# Shaping a minibinder around a lone arginine

A single arginine stands among the glutamates, aspartates and aromatic rings of this binding site. It belongs to the group-specific protein from Bacillales, our target for an 87-residue minibinder.

Target sequence: MFTVDNYIGSVKTNLEKQSDLLVSNLKRIFAYNFSTDIELLDFSAFIEPTRFELSIRMFSMDKEANEVFYGGNDTTVFAGSEEILPEIEYHQLNDGQLDDFFEFYEQNEETLFPQEQKVFTDWFSQCWKKAGGASLNLPSYFVFHDDYKSYDLNNNEWIDDEEKWS

Starting binder: MSVKDLEYAGLKVFYKDGKIWVQFFDAESEDLELVEEKSFDDIESAKEYLKNLLSDPRDLFEAELFARRAKRNGRPYTAQSPIKLKR

Modelled complex:
């Protein structure tokens, strides 16, 4: 029997298994020599909800919503983007359970989807803080790919993208 | 090029002007060229269209989920990985 609490608990448990890897990757990235053209960092979550797959990529951005690239000769300067969490599985199902699970998810989606997003966001924010993100002094956001809202990691609040690019 | 010429495509679903829009992109092109775009008055019509194009039941369920979410949340939903089309 599928329940909301069991599913959300499973997602939390699977994400927690990846926390040390994520924190380690973030610590490494926070030590980069960021190009002075970079004005903010976007951490984008890419989710395949029917395969329970999550990956996260960091994009270095300017205030005009352009990815910043470095074309100079100093190989120590970072710009562009980098994968910070390779694809992980945040829930497991046997193939024989797929139809029943998709029906369960469909019936409960209005409850499940907000809780899922909160779990991902809270988990990422905790890891980002543990890795020292607040000390970077660079505006930093967690965003679900293609969303119109971003989570401000420094201020712990959701904002509309209009505020991010101002 | 048409969607029937593709084995794999990018998929984007959004809600605009009271309609559900489904876009397929050439996943092999550098520009992610738009290959097909259709709009539907309701989720059921979009679902019938998608059943004729998608071979994997997981992808069909994902596309249907995107259609419901796009309508409810007012934002687009894009498949992370190329979607296998029926030949």
């Amino acid at each position: 029997m599928f329940t909301v609490d069991n599913y959300i608990g499973s997602v939390k448990t699977n994400l927690e298994k990846q926390s040390d890897l994520l924190v380690s990757n973030l610590k490494r990235i926070f030590a980069y020599n960021f190009s002075t053209d970079i004005e903010l960092l976007d951490f984008s979550a890419f989710i395949e909800p029917t395969r329970f797959e999550l990956s996260i990529r960091m994009f270095s951005m300017d205030k005009e919503a352009n990815e910043v690239f470095y074309g100079g000769n100093d190989t120590t300067v970072f710009a562009g983007s980098e994968e910070i969490l390779p694809e992980i599985e945040y829930h497991q199902l046997n193939d024989g359970q797929l139809d029943d699970f998709f029906e369960f998810y469909e019936q409960n989606e209005e409850t499940l989807f907000p809780q899922e997003q909160k779990v991902f966001t809270d988990w990422f924010s905790q890891c980002w803080k543990k890795a020292g993100g607040a000390s970077l002094n660079l505006p930093s956001y967690f965003v679900f790919h293609d969303d119109y809202k971003s989570y401000d990691l420094n201020n712990n609040e959701w904002i509309d993208d209009e505020e991010k690019w101002s | 090029m048409s969607v029937k010429d593709l084995e794999y495509a990018g998929l984007k679903v959004f809600y605009k002007d009271g309609k559900i829009w489904v876009q397929f992109f050439d996943a092999e092109s550098e520009d992610l060229e738009l290959v097909e775009e259709k709009s539907f008055d309701d989720i059921e019509s979009a679902k019938e269209y998608l059943k004729n194009l998608l071979s994997d039941p997981r992808d069909l369920f994902e596309a249907e989920l995107f259609a419901r979410r796009a309508k409810r949340n007012g934002r687009p939903y894009t498949a992370q990985s190329p979607i296998k089309l029926k030949r």

Nothing here is measured in a lab: the structures are predictions, and each effect is judged by the model's score for the interface.

The target's arginine, Arg51, sits in a loop with Pro49 and Thr50, just after a strand carrying Phe46 and Glu48. Nearby are a helical face running from Phe102 to Phe113 and a loop from His145 to Tyr148. The binder meets these mainly with its second helix and the loop that follows.

Every mutation is in the binder. Each mutant is built on and compared with the template, the best design so far.

## D56P

What happens when proline replaces Asp56, a binder loop residue that forms a salt bridge with the target's Arg51? The mutant is predicted to bind far more weakly, and the model cannot place it reliably. Proline removes the charge and restricts the backbone just before the second helix, and either could be responsible.

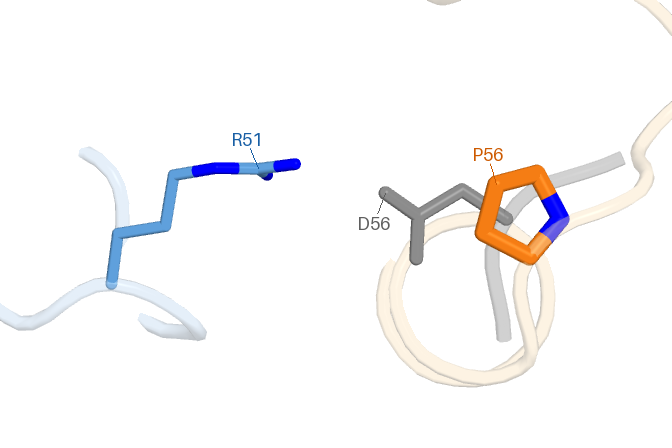
D56P laid onto the earlier pose near the target's Arg51, with the old side chain gray, the new one orange and target residues blue. Here and below, any dashes link polar atoms that lie close in one sampled model; only those that persist from model to model count as bonds in the text.

## Q80Y

How does tyrosine compare with Gln80, which rests on the target's Phe46 and Glu48 from the binder's later loop? The modelled interface improves greatly, and Q80Y joins the template.

Tyr80 packs against the target's Phe46, Ile47 and His145, makes a backbone hydrogen bond to Glu48, and hydrogen-bonds to the backbone of His145. A ring with a polar tip probably suits this spot because it can cover the strand while reaching the neighboring loop.

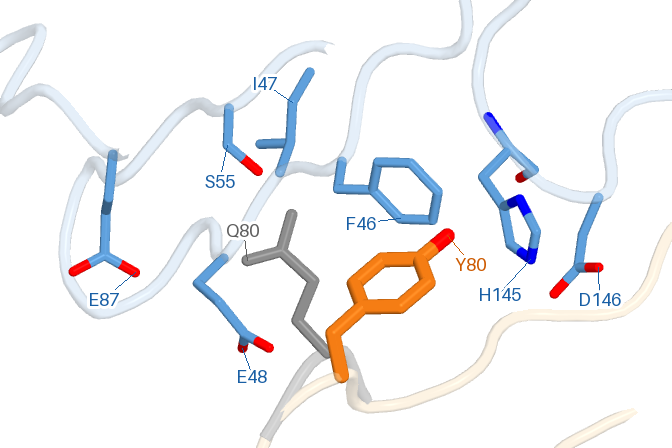
Q80Y with the target's Phe46, Ile47, Glu48 and His145.

## R58H + R72H + N73I

What comes of changing three helix residues together? Arg58 lies against the target's Arg51, Leu98 and Phe102, Arg72 pairs with Glu109 and touches Glu110, and Asn73 grazes Phe113.

The mutant is far inferior by the score and has no dependable pose. Losing Arg72's charge beside two glutamates is a plausible cost, but the three effects cannot be separated.

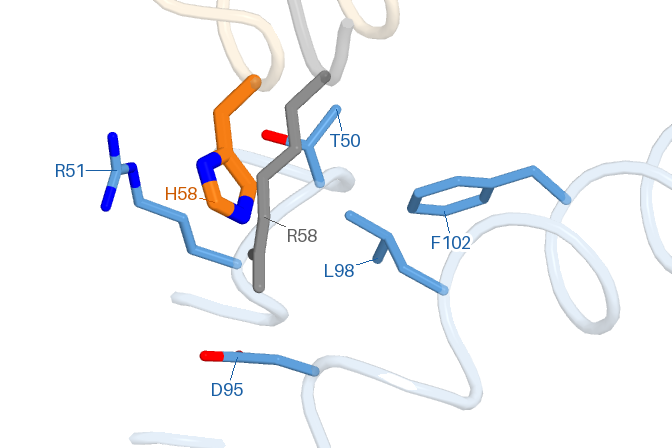
R58H among the target's Thr50, Arg51, Leu98 and Phe102.

## D59T

Can threonine stand in for the helix residue Asp59, another salt-bridge partner of the target's Arg51? The swap is expected to hurt badly, leaving the binder's placement uncertain. This template may need the negative charge to offset having its own Arg58 so close to the target's arginine.

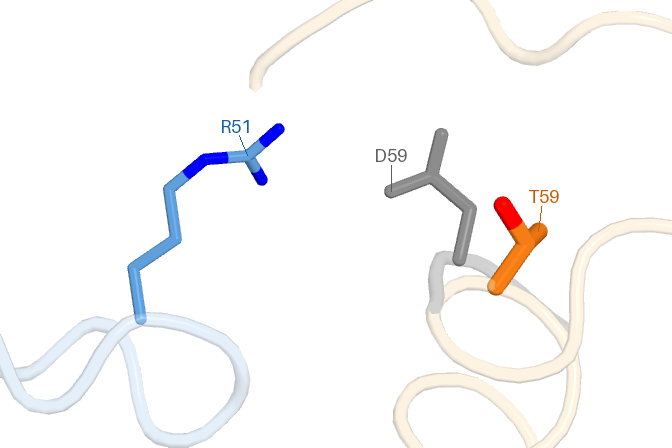
D59T beside the target's Arg51.

## F61D

Phe61 extends from the helix onto the target's Thr50, Phe102 and Glu106, so what does aspartate do there? The modelled interface deteriorates. Asp61 gives up that packing and sits near the target's Asp99. Trading a hydrophobic contact for charge repulsion likely outweighs the salt bridges gained elsewhere.

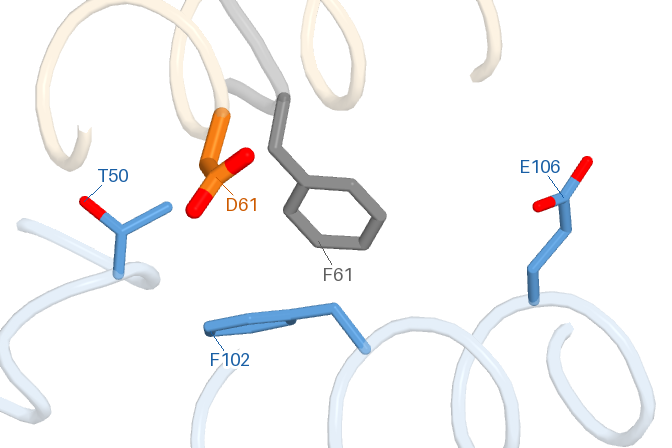
F61D with the target's Thr50, Phe102 and Glu106.

## P76A

How does alanine fare in place of Pro76, a loop residue lying against the target's Tyr148? Predicted binding is much weaker, and no trustworthy pose emerges. Proline packs well on aromatic rings and stiffens loops, so alanine may sacrifice both contact and shape.

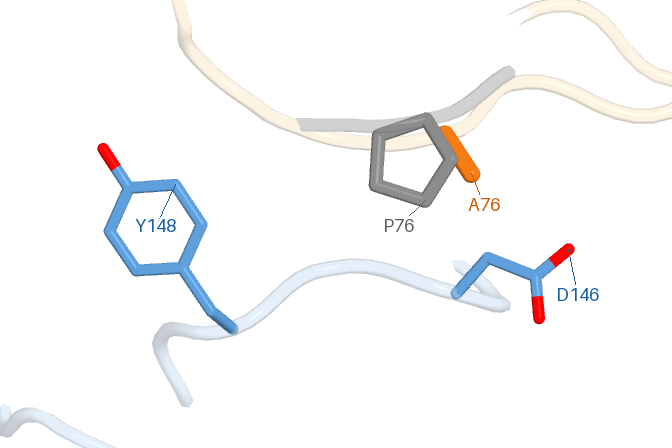
P76A near the target's Asp146 and Tyr148.

## D56E + R69W + A79N

What follows from two loop mutations and a tryptophan in the helix? Asp56 pairs with the target's Arg51, and Ala79 just brushes Glu48. Arg69 hydrogen-bonds to Tyr105, forms a salt bridge with Glu109 and packs on Phe113.

The combination is expected to hurt severely, and the model settles on no convincing arrangement. Tryptophan cannot reproduce Arg69's charge pairing, which makes it a suspect, though the other mutations may contribute.

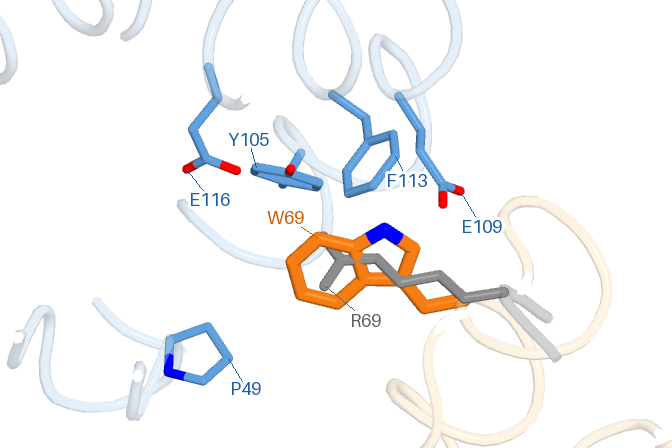
R69W with the target's Tyr105, Glu109 and Phe113.

## S81H

Ser81 touches the target only through a backbone hydrogen bond to Glu48, so what does a larger side chain do in this loop? The mutant is predicted to bind more tightly, and the template now carries Q80Y + S81H.

His81 keeps the backbone bond while packing against and hydrogen-bonding to both Glu48 and Arg51 of the target. Histidine can donate and accept hydrogen bonds, which probably suits a place between opposite charges.

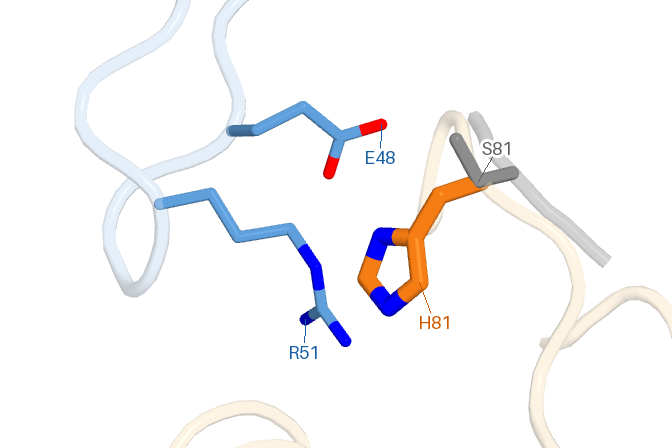
S81H with the target's Glu48 and Arg51.

## P76A with His81 present

Does the new template change the answer at Pro76, which still rests on the target's Tyr148? Alanine is again inferior by the score, though by a smaller margin. Ala76 only skims the target's Asp146, and the binder's Tyr80 loses its backbone bond to Glu48. That more distant loss suggests proline helps position the whole loop.

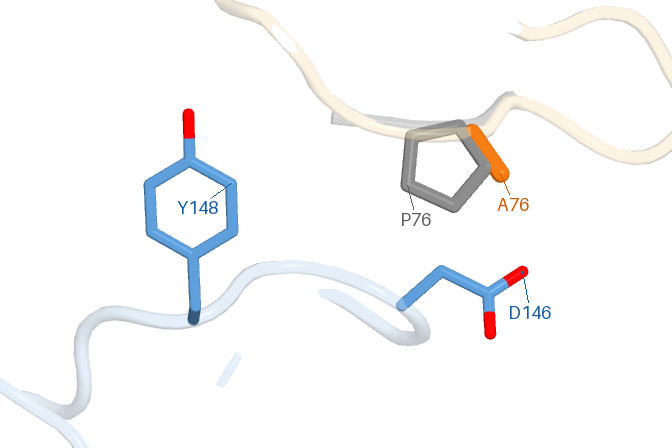
P76A beside the target's Asp146 and Tyr148.

## R75H

Can histidine do the work of Arg75? This loop arginine forms a salt bridge with the target's Asp147, packs on Asp147 and Tyr148, and hydrogen-bonds to the backbone of His145.

The mutant is predicted to bind more weakly. His75 still packs here and bonds to the target's Asp146 backbone, but the salt bridge is gone, as is the contact of the binder's Pro76 with Tyr148. Arginine's reach and charge seem better matched to this acidic loop.

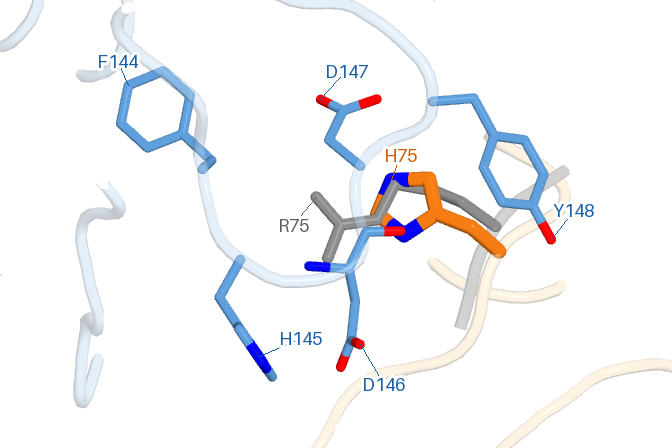
R75H against the target's His145, Asp146, Asp147 and Tyr148.

## Y80D

What if aspartate replaces Tyr80, which now packs on and hydrogen-bonds to the target's Glu48 and His145 while covering Phe46? The modelled interface deteriorates sharply. Asp80 loses those contacts and puts a negative charge beside the target's Glu48, a likely source of repulsion. The binder's Asp56 and Asp59 also let go of Arg51.

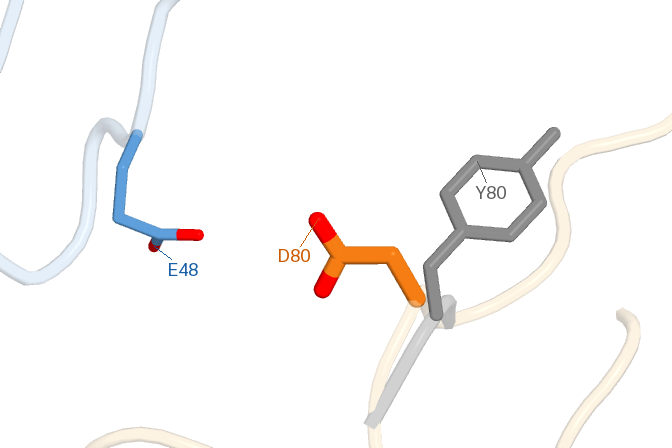
Y80D near the target's Glu48, with the old binder laid onto the new pose.

## R68K

Is lysine equivalent to Arg68, which reaches from the helix to form a salt bridge with the target's Glu106? The score is essentially unchanged, and the template keeps its arginine. Lys68 makes only glancing contact with the target's Glu106 and Glu109, so that salt bridge appears to matter little, at least while a positive charge remains nearby.

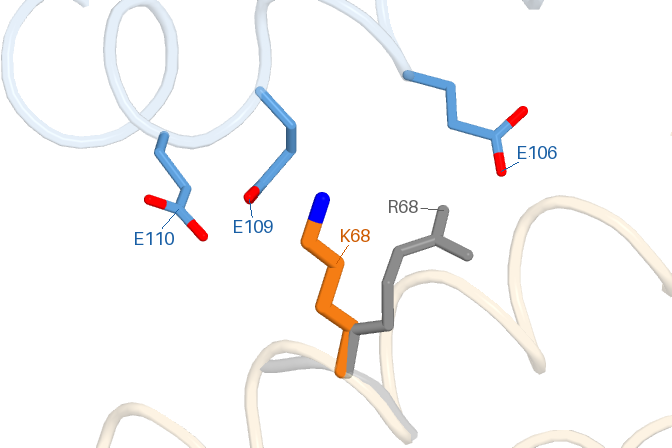
R68K with the target's Glu106, Glu109 and Glu110.

## E62L + P76A + Y80Q

How does a helix leucine combine with two loop mutations? Glu62 packs on the target's Pro49 and Thr50 and hydrogen-bonds to Thr50, but lies near the like-charged Glu48. Pro76 rests on Tyr148, and Tyr80 spans Phe46, Glu48 and His145.

Together they are predicted to bind far more weakly. Leu62 preserves the packing, but Ala76 loses the target's Tyr148 and Gln80 keeps only the backbone bond to Glu48. P76A is unfavorable alone, so it probably explains part of the drop.

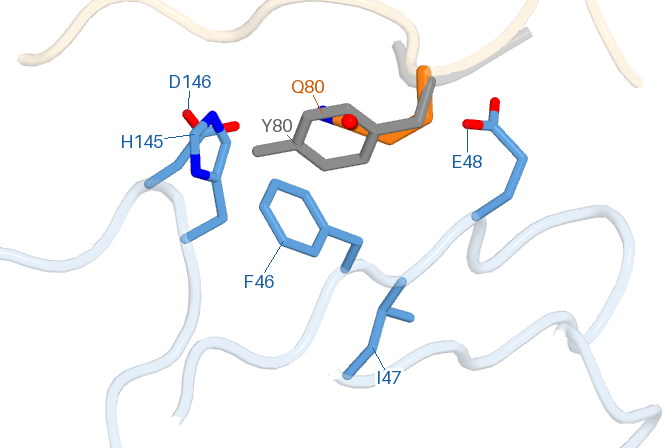
Y80Q with the target's Phe46, Glu48 and His145.

## R75K + Y80K + H81N

What happens when three loop positions change at once? Arg75 holds the target's Asp147 and Tyr148, Tyr80 covers Phe46, Glu48 and His145, and His81 links Glu48 to Arg51.

The mutant is far inferior by the score, and the binder shifts position. Lys75 bonds only to the target's Asp146 backbone, while Lys80 and Asn81 make no lasting contact. Positive charge alone seems a poor substitute for the original shapes, though no single mutation can be blamed.

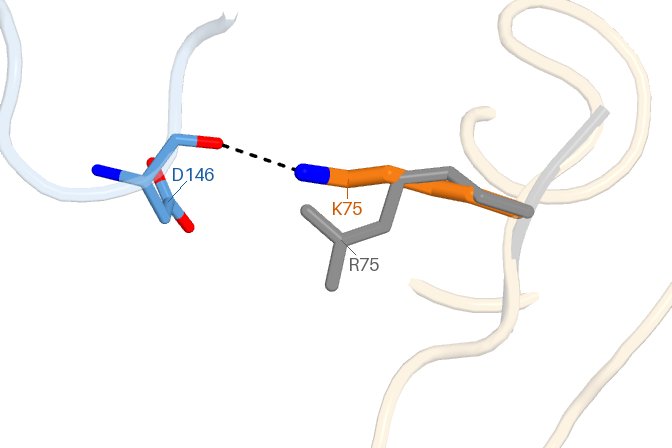
R75K near the target's Asp146, with the old binder laid onto the new pose.

## R58M + E62L + Y80Q

What do E62L and Y80Q do alongside methionine at 58? Arg58 packs on the target's Leu98 and Phe102 close to the like-charged Arg51. Glu62 sits on Pro49 and Thr50 near Glu48, and Tyr80 reaches from Phe46 to His145.

The modelled interface improves, and all three mutations enter the template. Met58 packs on the target's Thr50 and Phe102, Leu62 on Pro49 and Thr50, and Gln80 on Phe46 and Glu48, keeping its backbone bond.

Two like-charge pairings disappear, which may explain the gain even though the binder's Asp56 and Asp59 no longer pair with Arg51. Unlike the earlier mutant with E62L + Y80Q, this one both keeps Pro76 and adds Met58, so the credit belongs to the combination.

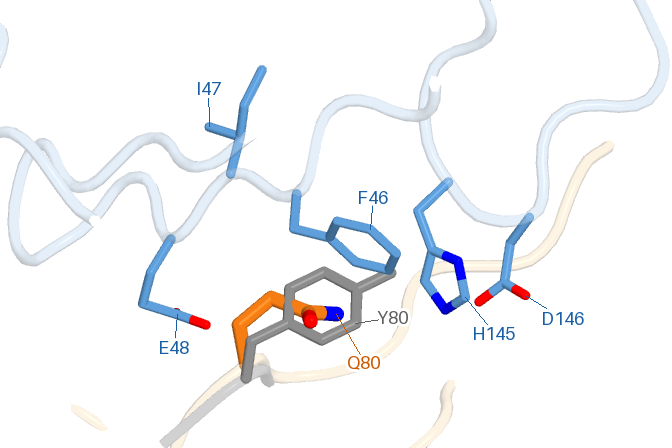
Y80Q beside the target's Phe46, Ile47, Glu48 and His145.

## L65E + R72T + R75M

How does the binder respond to a more negative surface? Leu65 packs on the target's Pro49, Tyr105 and Glu109, while Arg72 and Arg75 form salt bridges with Glu109 and Asp147, respectively.

The set is expected to hurt greatly, and the model offers no reliable pose. Removing two positive charges and adding a negative one probably conflicts with this acidic site, although the individual costs are unknown.

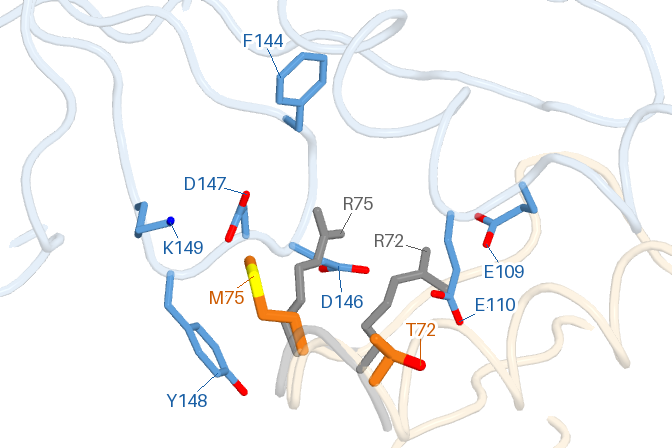
R75M and R72T laid onto the earlier pose, near the target's Glu109, Glu110, Asp147 and Tyr148.

## P76L

Can the bulkier leucine replace Pro76 against the target's Tyr148? Predicted binding becomes much weaker. Leu76 packs on the target's Asp146 instead, and the binder's Arg75 and His81 lose hydrogen bonds to His145 and Arg51, respectively. With alanine also unfavorable, proline's geometry seems to count for more than hydrophobic bulk.

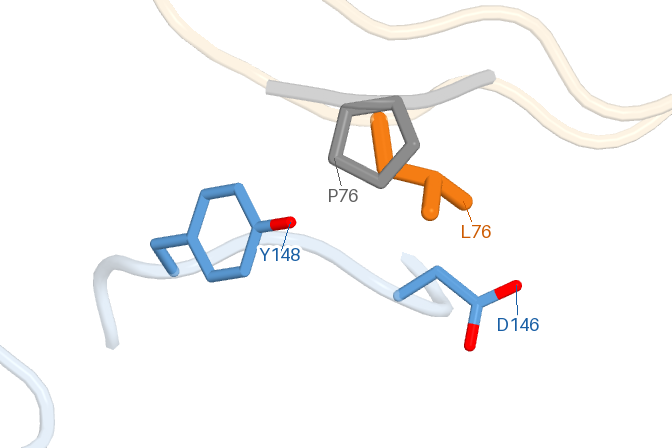
P76L with the target's Asp146 and Tyr148.

## L62F

What does phenylalanine make of Leu62's place on the target's Pro49 and Thr50? The modelled interface deteriorates markedly. Phe62 keeps both contacts and adds the target's Phe101 and Tyr105, but the binder's Phe61 loses Thr50, Leu65 loses Pro49 and Arg68 loses its packing on Glu106. The larger ring may push its neighbors out of place.

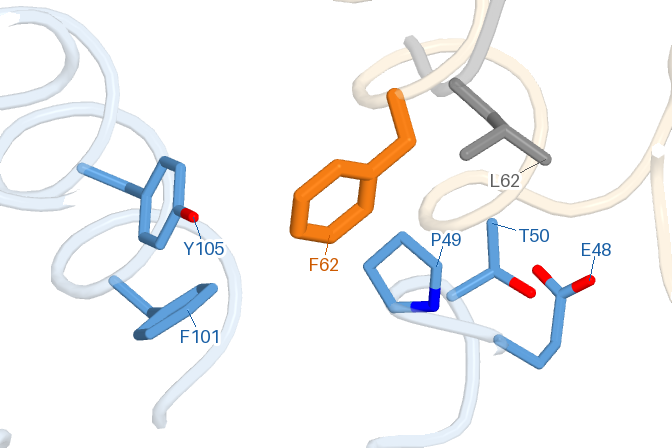
L62F among the target's Pro49, Thr50, Phe101 and Tyr105.

## The best design

The best design carries R58M + E62L + S81H, with position 80 back at its original glutamine. It is predicted to bind far more tightly than the starting binder, and the model is confident in its interface.

Final binder: MSVKDLEYAGLKVFYKDGKIWVQFFDAESEDLELVEEKSFDDIESAKEYLKNLLSDPMDLFLAELFARRAKRNGRPYTAQHPIKLKR

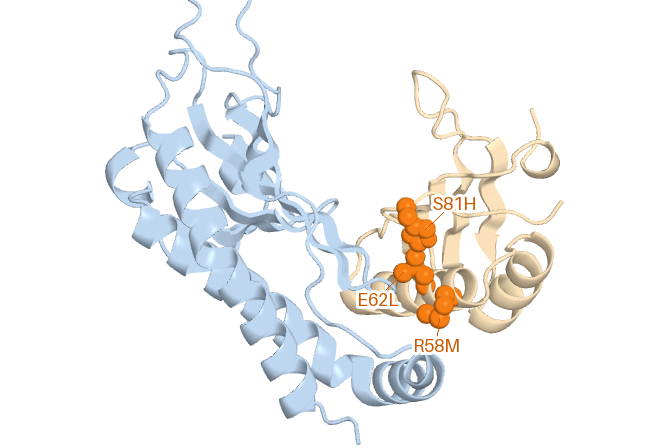
The final complex, with the target pale blue, the binder pale orange and side chains that differ from the start shown as orange spheres.

## What this target wants

The predictions favor a hydrophobic helix face over the target's Pro49, Thr50, Phe102 and Tyr105, supplied by the binder's Met58, Phe61, Leu62 and Leu65. Beside it, they favor positive side chains toward the acidic residues: the binder's Arg69 and Arg72 at Glu109, and Arg75 at Asp147. Only Arg75 of these three is tested alone, while position 68 accepts either arginine or lysine.

In the binder's loop, the model prefers proline at 76 against the target's Tyr148, and histidine at 81 between Glu48 and Arg51. Position 80 suits an uncharged side chain that packs on the target's Phe46. Tyrosine beats glutamine in the direct comparison, though glutamine serves in the best combination.

The predictions argue against aspartate at 61 or 80, an aromatic ring as large as phenylalanine at 62, and replacing Pro76. They also advise caution with the binder's Asp56 and Asp59: mutating either alone is costly while Arg58 is present, even though the best design does without their salt bridges to the target's lone arginine.